Client: The target is a sulfurtransferase TusA family protein from Phyllobacteriaceae, and the sequence may be one domain of it. The binder is a nanobody. Residues are numbered sequentially along each chain, not by an antibody scheme.

Target sequence: MKTLDLKGLKCPLPVLRLRRYLRDHAKIGEQIEVMTTDPMAQLDIPHFCNEFNQKLISSSVDKDGHVFIVEKLTDTTKDE

Starting nanobody sequence: EVQLVESGGGLVQAGGSLRLSCVASGITSRVLYWAWYRQPPGNERDWVATIGPFYTRYADSVKGRFTVSRDNAKNTLYLQMNSLEPEDTATYYCWDDLREIWGQGTLVTVSS

How does the starting design sit on the target?

Consultant: All three CDR loops touch a surface made mostly of helices, with loop residues such as C11 and P12 at its edge. From CDR1, the binder's Y33 packs against the target's P12, V15 and D44 and hydrogen-bonds to D44, while L32 lies against E51 and F52. From CDR2, F54 meets L43 and H47, and Y55 covers C11, P12, M40 and D44. From CDR3, L98 sits among L16, R19 and F52, and E100 forms salt bridges with R20 and R23. The patch is thus part greasy, part charged. These poses are computed, and so is every effect discussed below: each comes from a model's scoring of a predicted structure, and no experiment has confirmed any of them.

Client: Take Y55R in CDR2 first. What does Y55 do there?

Consultant: It packs on the target's C11, P12, M40 and D44 and hydrogen-bonds to D44. The swap is predicted to be harmful, so the parent sequence keeps Y55. The model can't place R55 reliably, so there are no new contacts to read. Arginine's charge could in principle attract D44, but that evidently doesn't make up for losing the tyrosine; the contacts don't say why.

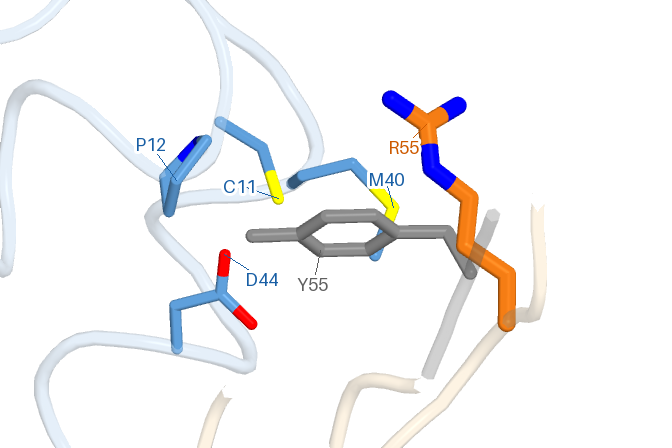
Close-up of Y55R near the target's C11, P12, M40 and D44, with the old side chain in gray, the new one in orange and the target's residues in blue. Only one of the repeated predictions is pictured each time, with dashes for its possible hydrogen bonds; the discussion ignores those that don't recur across predictions.

Client: Next door is F54. What about F54A?

Consultant: F54 packs its ring on the target's L43 and H47. The alanine variant is predicted to bind worse than the parent sequence, which stays unchanged. No dependable position emerges for A54. The likely reason is size: alanine is too small to replace the surface a phenylalanine covers.

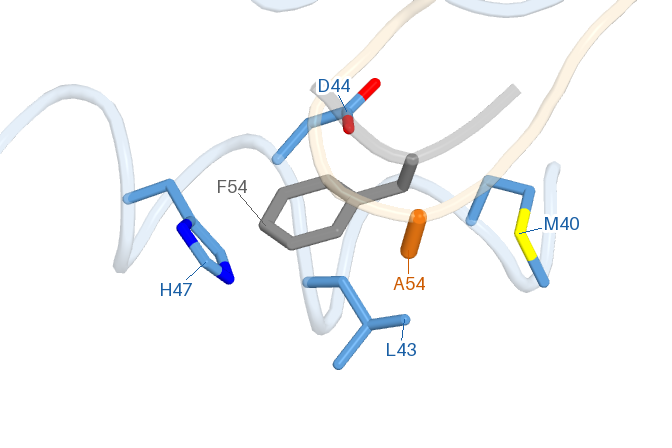
Close-up of F54A near the target's M40, L43, D44 and H47.

Client: Moving to CDR3, consider D97R, which reverses a charge.

Consultant: D97 packs on the target's L16. By the score, the variant is inferior, and D97 remains. R97 still packs on L16, and some neighbors gain contacts: L32 with F48, L98 with V15, R99 with F52. In exchange, Y55 loses both its packing on D44 and its hydrogen bond to it. That loss may outweigh the gains, though this is only an inference.

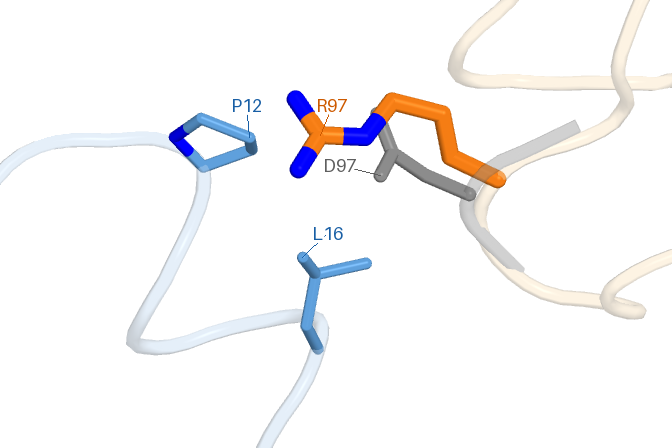
Close-up of D97R near the target's P12 and L16.

Client: Now Y33 in CDR1, changed to a small polar residue: Y33T.

Consultant: Y33 packs on the target's P12, V15 and D44 and hydrogen-bonds to D44. Threonine here is computed to be highly unfavorable, and the parent sequence holds. The model gives no trustworthy pose for T33. Threonine has no ring and much less surface to offer, which probably matters.

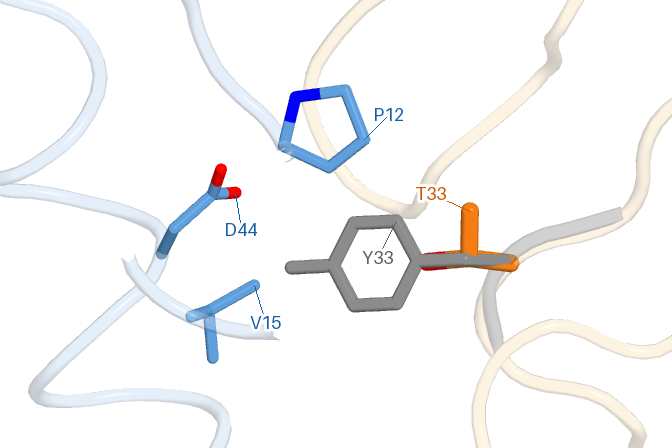
Close-up of Y33T, laid onto the earlier design's pose, near the target's P12, V15 and D44.

Client: And Y33E, at the same position?

Consultant: The same tyrosine contacts are at stake: P12, V15 and D44. Glutamate is predicted to bind far worse than the parent sequence, so Y33 stays. Again, the new side chain has no reliable placement. A negative charge facing the target's D44 would be expected to repel it, and the aromatic ring is gone as well.

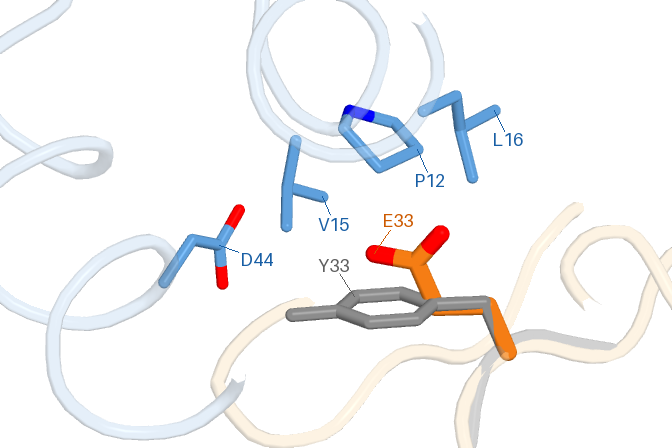
Close-up of Y33E, laid onto the earlier design's pose, near the target's P12, V15, L16 and D44.

Client: Then Y33K, which brings the opposite charge to D44?

Consultant: It replaces the same packing and the same hydrogen bond. This variant too is predicted to be severely harmful, and it is not carried forward. K33 can't be placed with confidence either. Since small, negative and positive replacements all fail, the shared loss of the aromatic ring is a more plausible cause than charge alone.

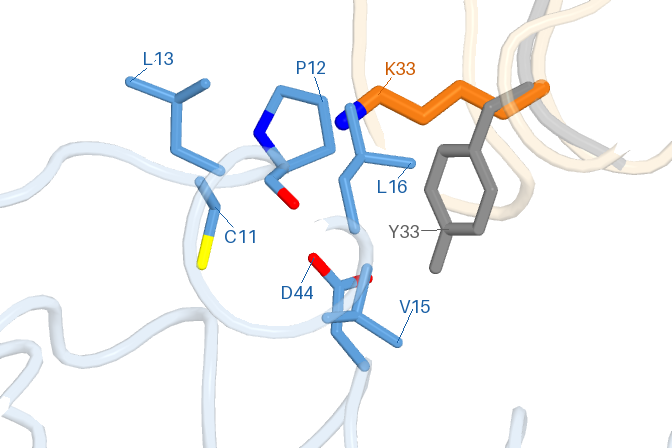
Close-up of Y33K, laid onto the earlier design's pose, near the target's C11, P12, L13, V15, L16 and D44.

Client: Back to position 55, this time with a nonpolar residue: Y55V.

Consultant: Y55 still has its packing on C11, P12, M40 and D44 and its hydrogen bond to D44. The swap is predicted to be harmless, about level with the parent sequence, which is kept. V55 makes only slight contact with C11. Elsewhere, V2 reaches E80, S29 reaches F52 and R30 reaches E51, while Y33 loses V15, D97 loses L16 and L98 loses R19. These gains and losses may roughly cancel.

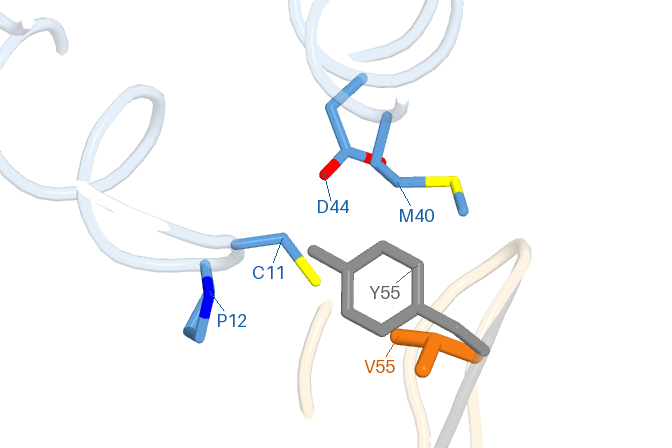
Close-up of Y55V near the target's C11, P12, M40 and D44.

Client: What of L32T in CDR1?

Consultant: L32 packs on the target's E51 and F52. The score puts the variant on a par with the parent sequence, so leucine stays by default. T32 has only light contact with H47 and F52. Contact is lost at no clear cost, which suggests that L32 contributes little in this pose.

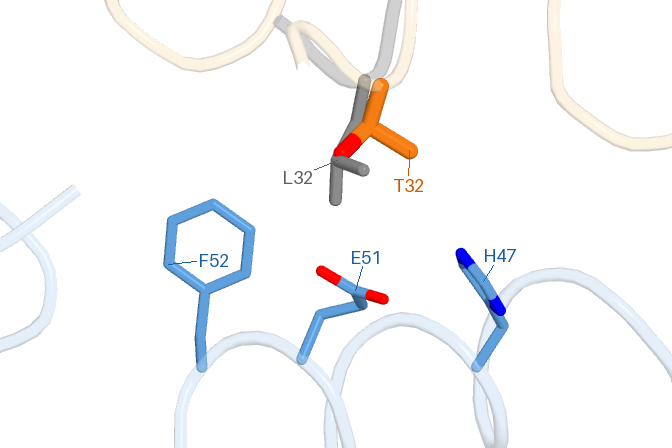
Close-up of L32T near the target's H47, E51 and F52.

Client: Position 97 again, now with a greasy side chain: D97I.

Consultant: D97 packs on the target's L16. Isoleucine is predicted to be helpful, and D97I enters the parent sequence. I97 packs on P12 instead. F54 gains D44, L98 gains V15 and E100 gains L16, while Y33 gives up V15 and L98 gives up R19. A nonpolar side chain probably suits the nonpolar P12 better than a charged one would.

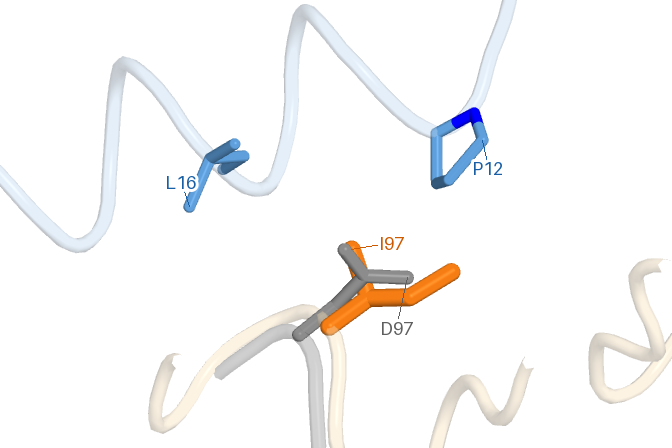
Close-up of D97I near the target's P12 and L16.

Client: With I97 in place, what does T28Y do in CDR1?

Consultant: T28 packs on the target's D79. The swap is computed to be neutral, and the parent sequence keeps T28. Y28 packs on D79 just as threonine did, and R57 gains a hydrogen bond to the backbone of C11. The larger ring finds no new partner of its own, which fits the flat result.

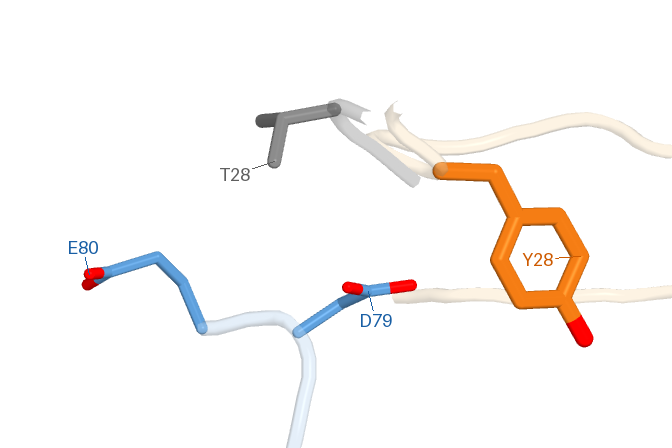
Close-up of T28Y near the target's D79 and E80.

Client: Consider E100Q in CDR3, which removes a charge but keeps the shape.

Consultant: E100 packs on the target's L16 and forms salt bridges with R20 and R23. The glutamine variant is predicted to bind worse, so E100 is retained. Q100 only lightly touches R20. Y33 regains V15 and L98 regains R19, but Y55 loses its contacts with D44, and R99 comes close to the like-charged R19. The lost salt bridges are the likeliest cause.

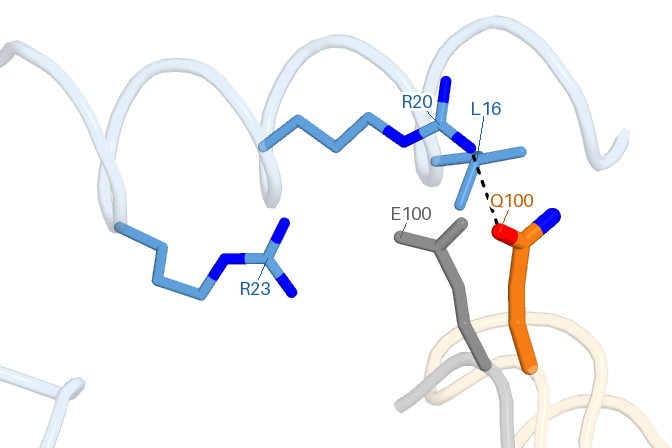
Close-up of E100Q near the target's L16, R20 and R23.

Client: And F54M, which keeps a sizeable nonpolar side chain?

Consultant: In the current parent sequence, F54 packs on the target's L43, D44 and H47. Methionine is far inferior by the score, and F54 stays. M54 keeps only L43, and L98 loses F48. With alanine also unfavorable here, the aromatic ring seems to matter. The contacts don't explain why methionine is hit so hard.

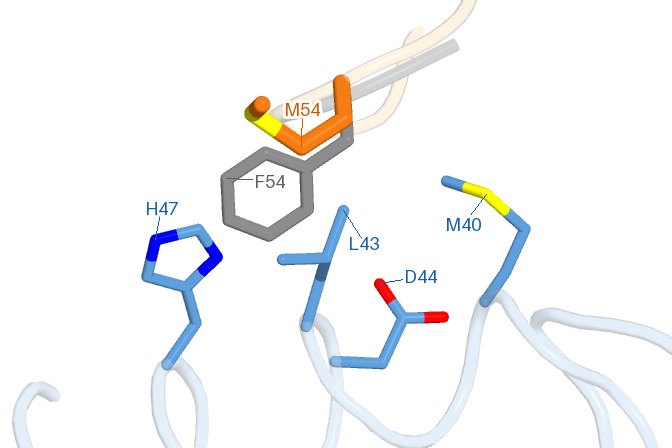
Close-up of F54M near the target's M40, L43, D44 and H47.

Client: Would a ring do something at position 98, as in L98F?

Consultant: L98 packs on the target's V15, L16, F48 and F52. The swap is computed to be unfavorable, and leucine remains. Yet F98 keeps all four contacts, adds R19, and its backbone hydrogen-bonds to R19. Nearby, F54 loses D44, I97 trades P12 for L16 and E100 loses L16. The larger ring may disturb its neighbors, but the contacts don't settle it.

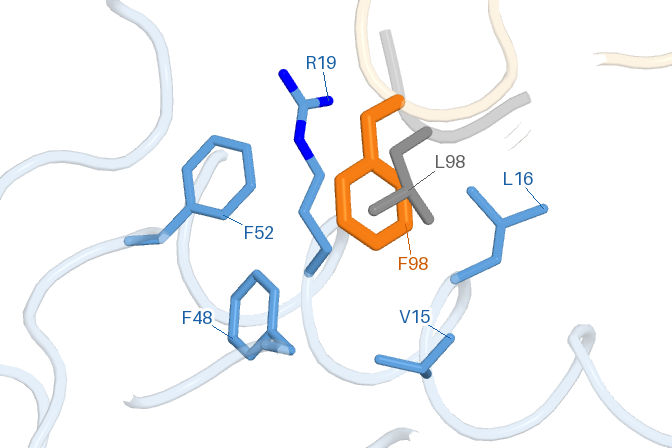
Close-up of L98F near the target's V15, L16, R19, F48 and F52.

Client: Return to position 33 with Y33F, which removes only the hydroxyl.

Consultant: Y33 currently packs on the target's P12 and D44 and hydrogen-bonds to D44. Phenylalanine is predicted to bind better, and Y33F joins I97 in the parent sequence. F33 packs on C11, P12, V15 and D44. S29 gains contacts with E51 and F52, while Y55 loses M40 and D44. The ring is kept and the hydrogen bond is not, so a nonpolar aromatic probably suits this mostly nonpolar spot.

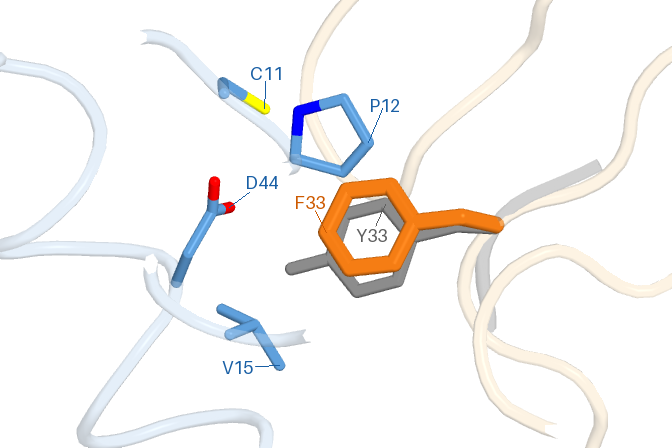
Close-up of Y33F near the target's C11, P12, V15 and D44.

Client: Does E100Q look any different against this new parent sequence?

Consultant: E100 again packs on L16 and bridges to R20 and R23. The swap is once more predicted to be harmful, and glutamate stays. This time Q100 does hydrogen-bond to R20, and L98 gains R19. A neutral hydrogen bond seems a poor substitute for a negative charge beside two arginines.

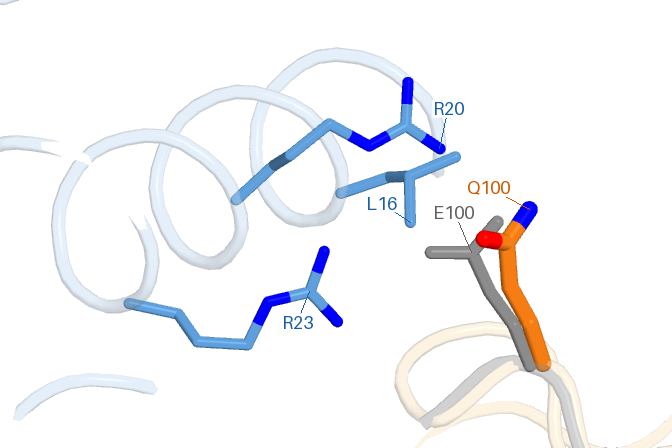
Close-up of E100Q, on the parent sequence with I97 and F33, near the target's L16, R20 and R23.

Client: Position 55 once more, now Y55N.

Consultant: In this parent sequence, Y55 packs only on the target's C11. The asparagine variant is superior by the score, and N55 is carried forward. The new side chain just grazes C11 and M40. Those contacts don't explain a gain. One possibility is that a bulky ring with so little left to pack on is no longer worth keeping.

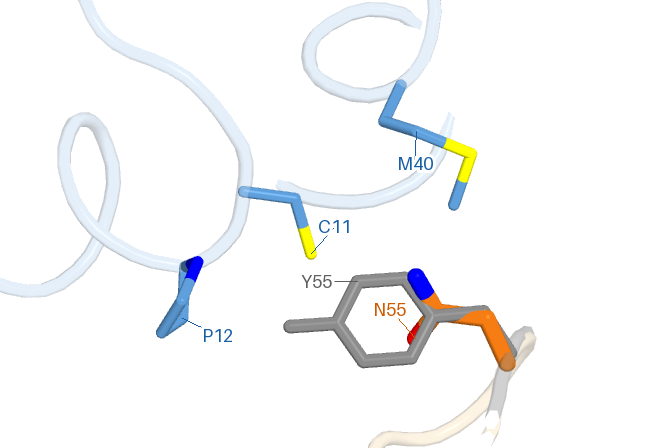
Close-up of Y55N near the target's C11, P12 and M40.

Client: And R30Y in CDR1?

Consultant: R30 packs on the target's E51, and its backbone hydrogen-bonds to E51. Tyrosine is predicted to be very harmful, so R30 stays. Y30 still packs on E51 and hydrogen-bonds to H47, but the backbone hydrogen bond is gone and S29 loses E51 and F52. Losing a positive charge beside the acidic E51 probably hurts too.

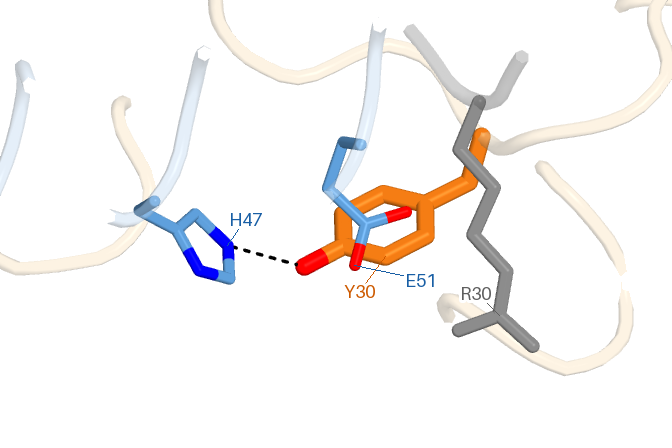
Close-up of R30Y near the target's H47 and E51.

Client: Where does that leave the parent sequence?

Consultant: It carries D97I, Y33F and Y55N, and is predicted to bind far better than the starting design. It is the best overall.

Final nanobody sequence: EVQLVESGGGLVQAGGSLRLSCVASGITSRVLFWAWYRQPPGNERDWVATIGPFNTRYADSVKGRFTVSRDNAKNTLYLQMNSLEPEDTATYYCWDILREIWGQGTLVTVSS

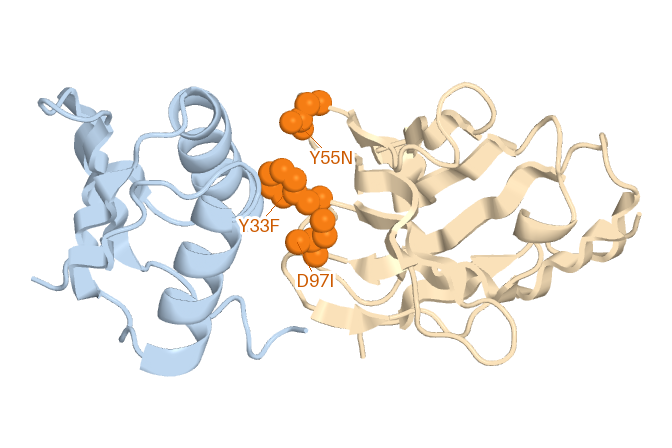
The whole final complex, with the target in pale blue, the binder in pale orange and the side chains that differ from the start, F33, N55 and I97, as orange spheres.

Client: What does this target want from a binder?

Consultant: The predictions favor a greasy center with charges matched around it. Position 33 wants an aromatic ring facing C11, P12, V15 and D44, with phenylalanine ahead of tyrosine; threonine, glutamate and lysine all fail badly. Position 54 wants phenylalanine over L43 and H47, not alanine or methionine. Position 97 favors isoleucine against P12 over aspartate or arginine. Position 98 favors leucine among V15, L16, F48 and F52, and extra bulk there doesn't pay.

At the rim, position 100 needs a negative charge for R20 and R23, and position 30 favors arginine beside E51. Position 55 is more forgiving: asparagine helps once F33 and I97 are present, valine is neutral in the starting design, and arginine is unfavorable there. Positions 28 and 32 tolerate the single swap tried at each, though neither was retested in the final sequence.

What to avoid is putting charge into the greasy center, trimming its aromatic rings, or neutralizing the charges that face R20, R23 and E51. Counting contacts is also a weak guide: L98F gains some and is predicted to be worse, while Y55N makes almost none and is predicted to be better.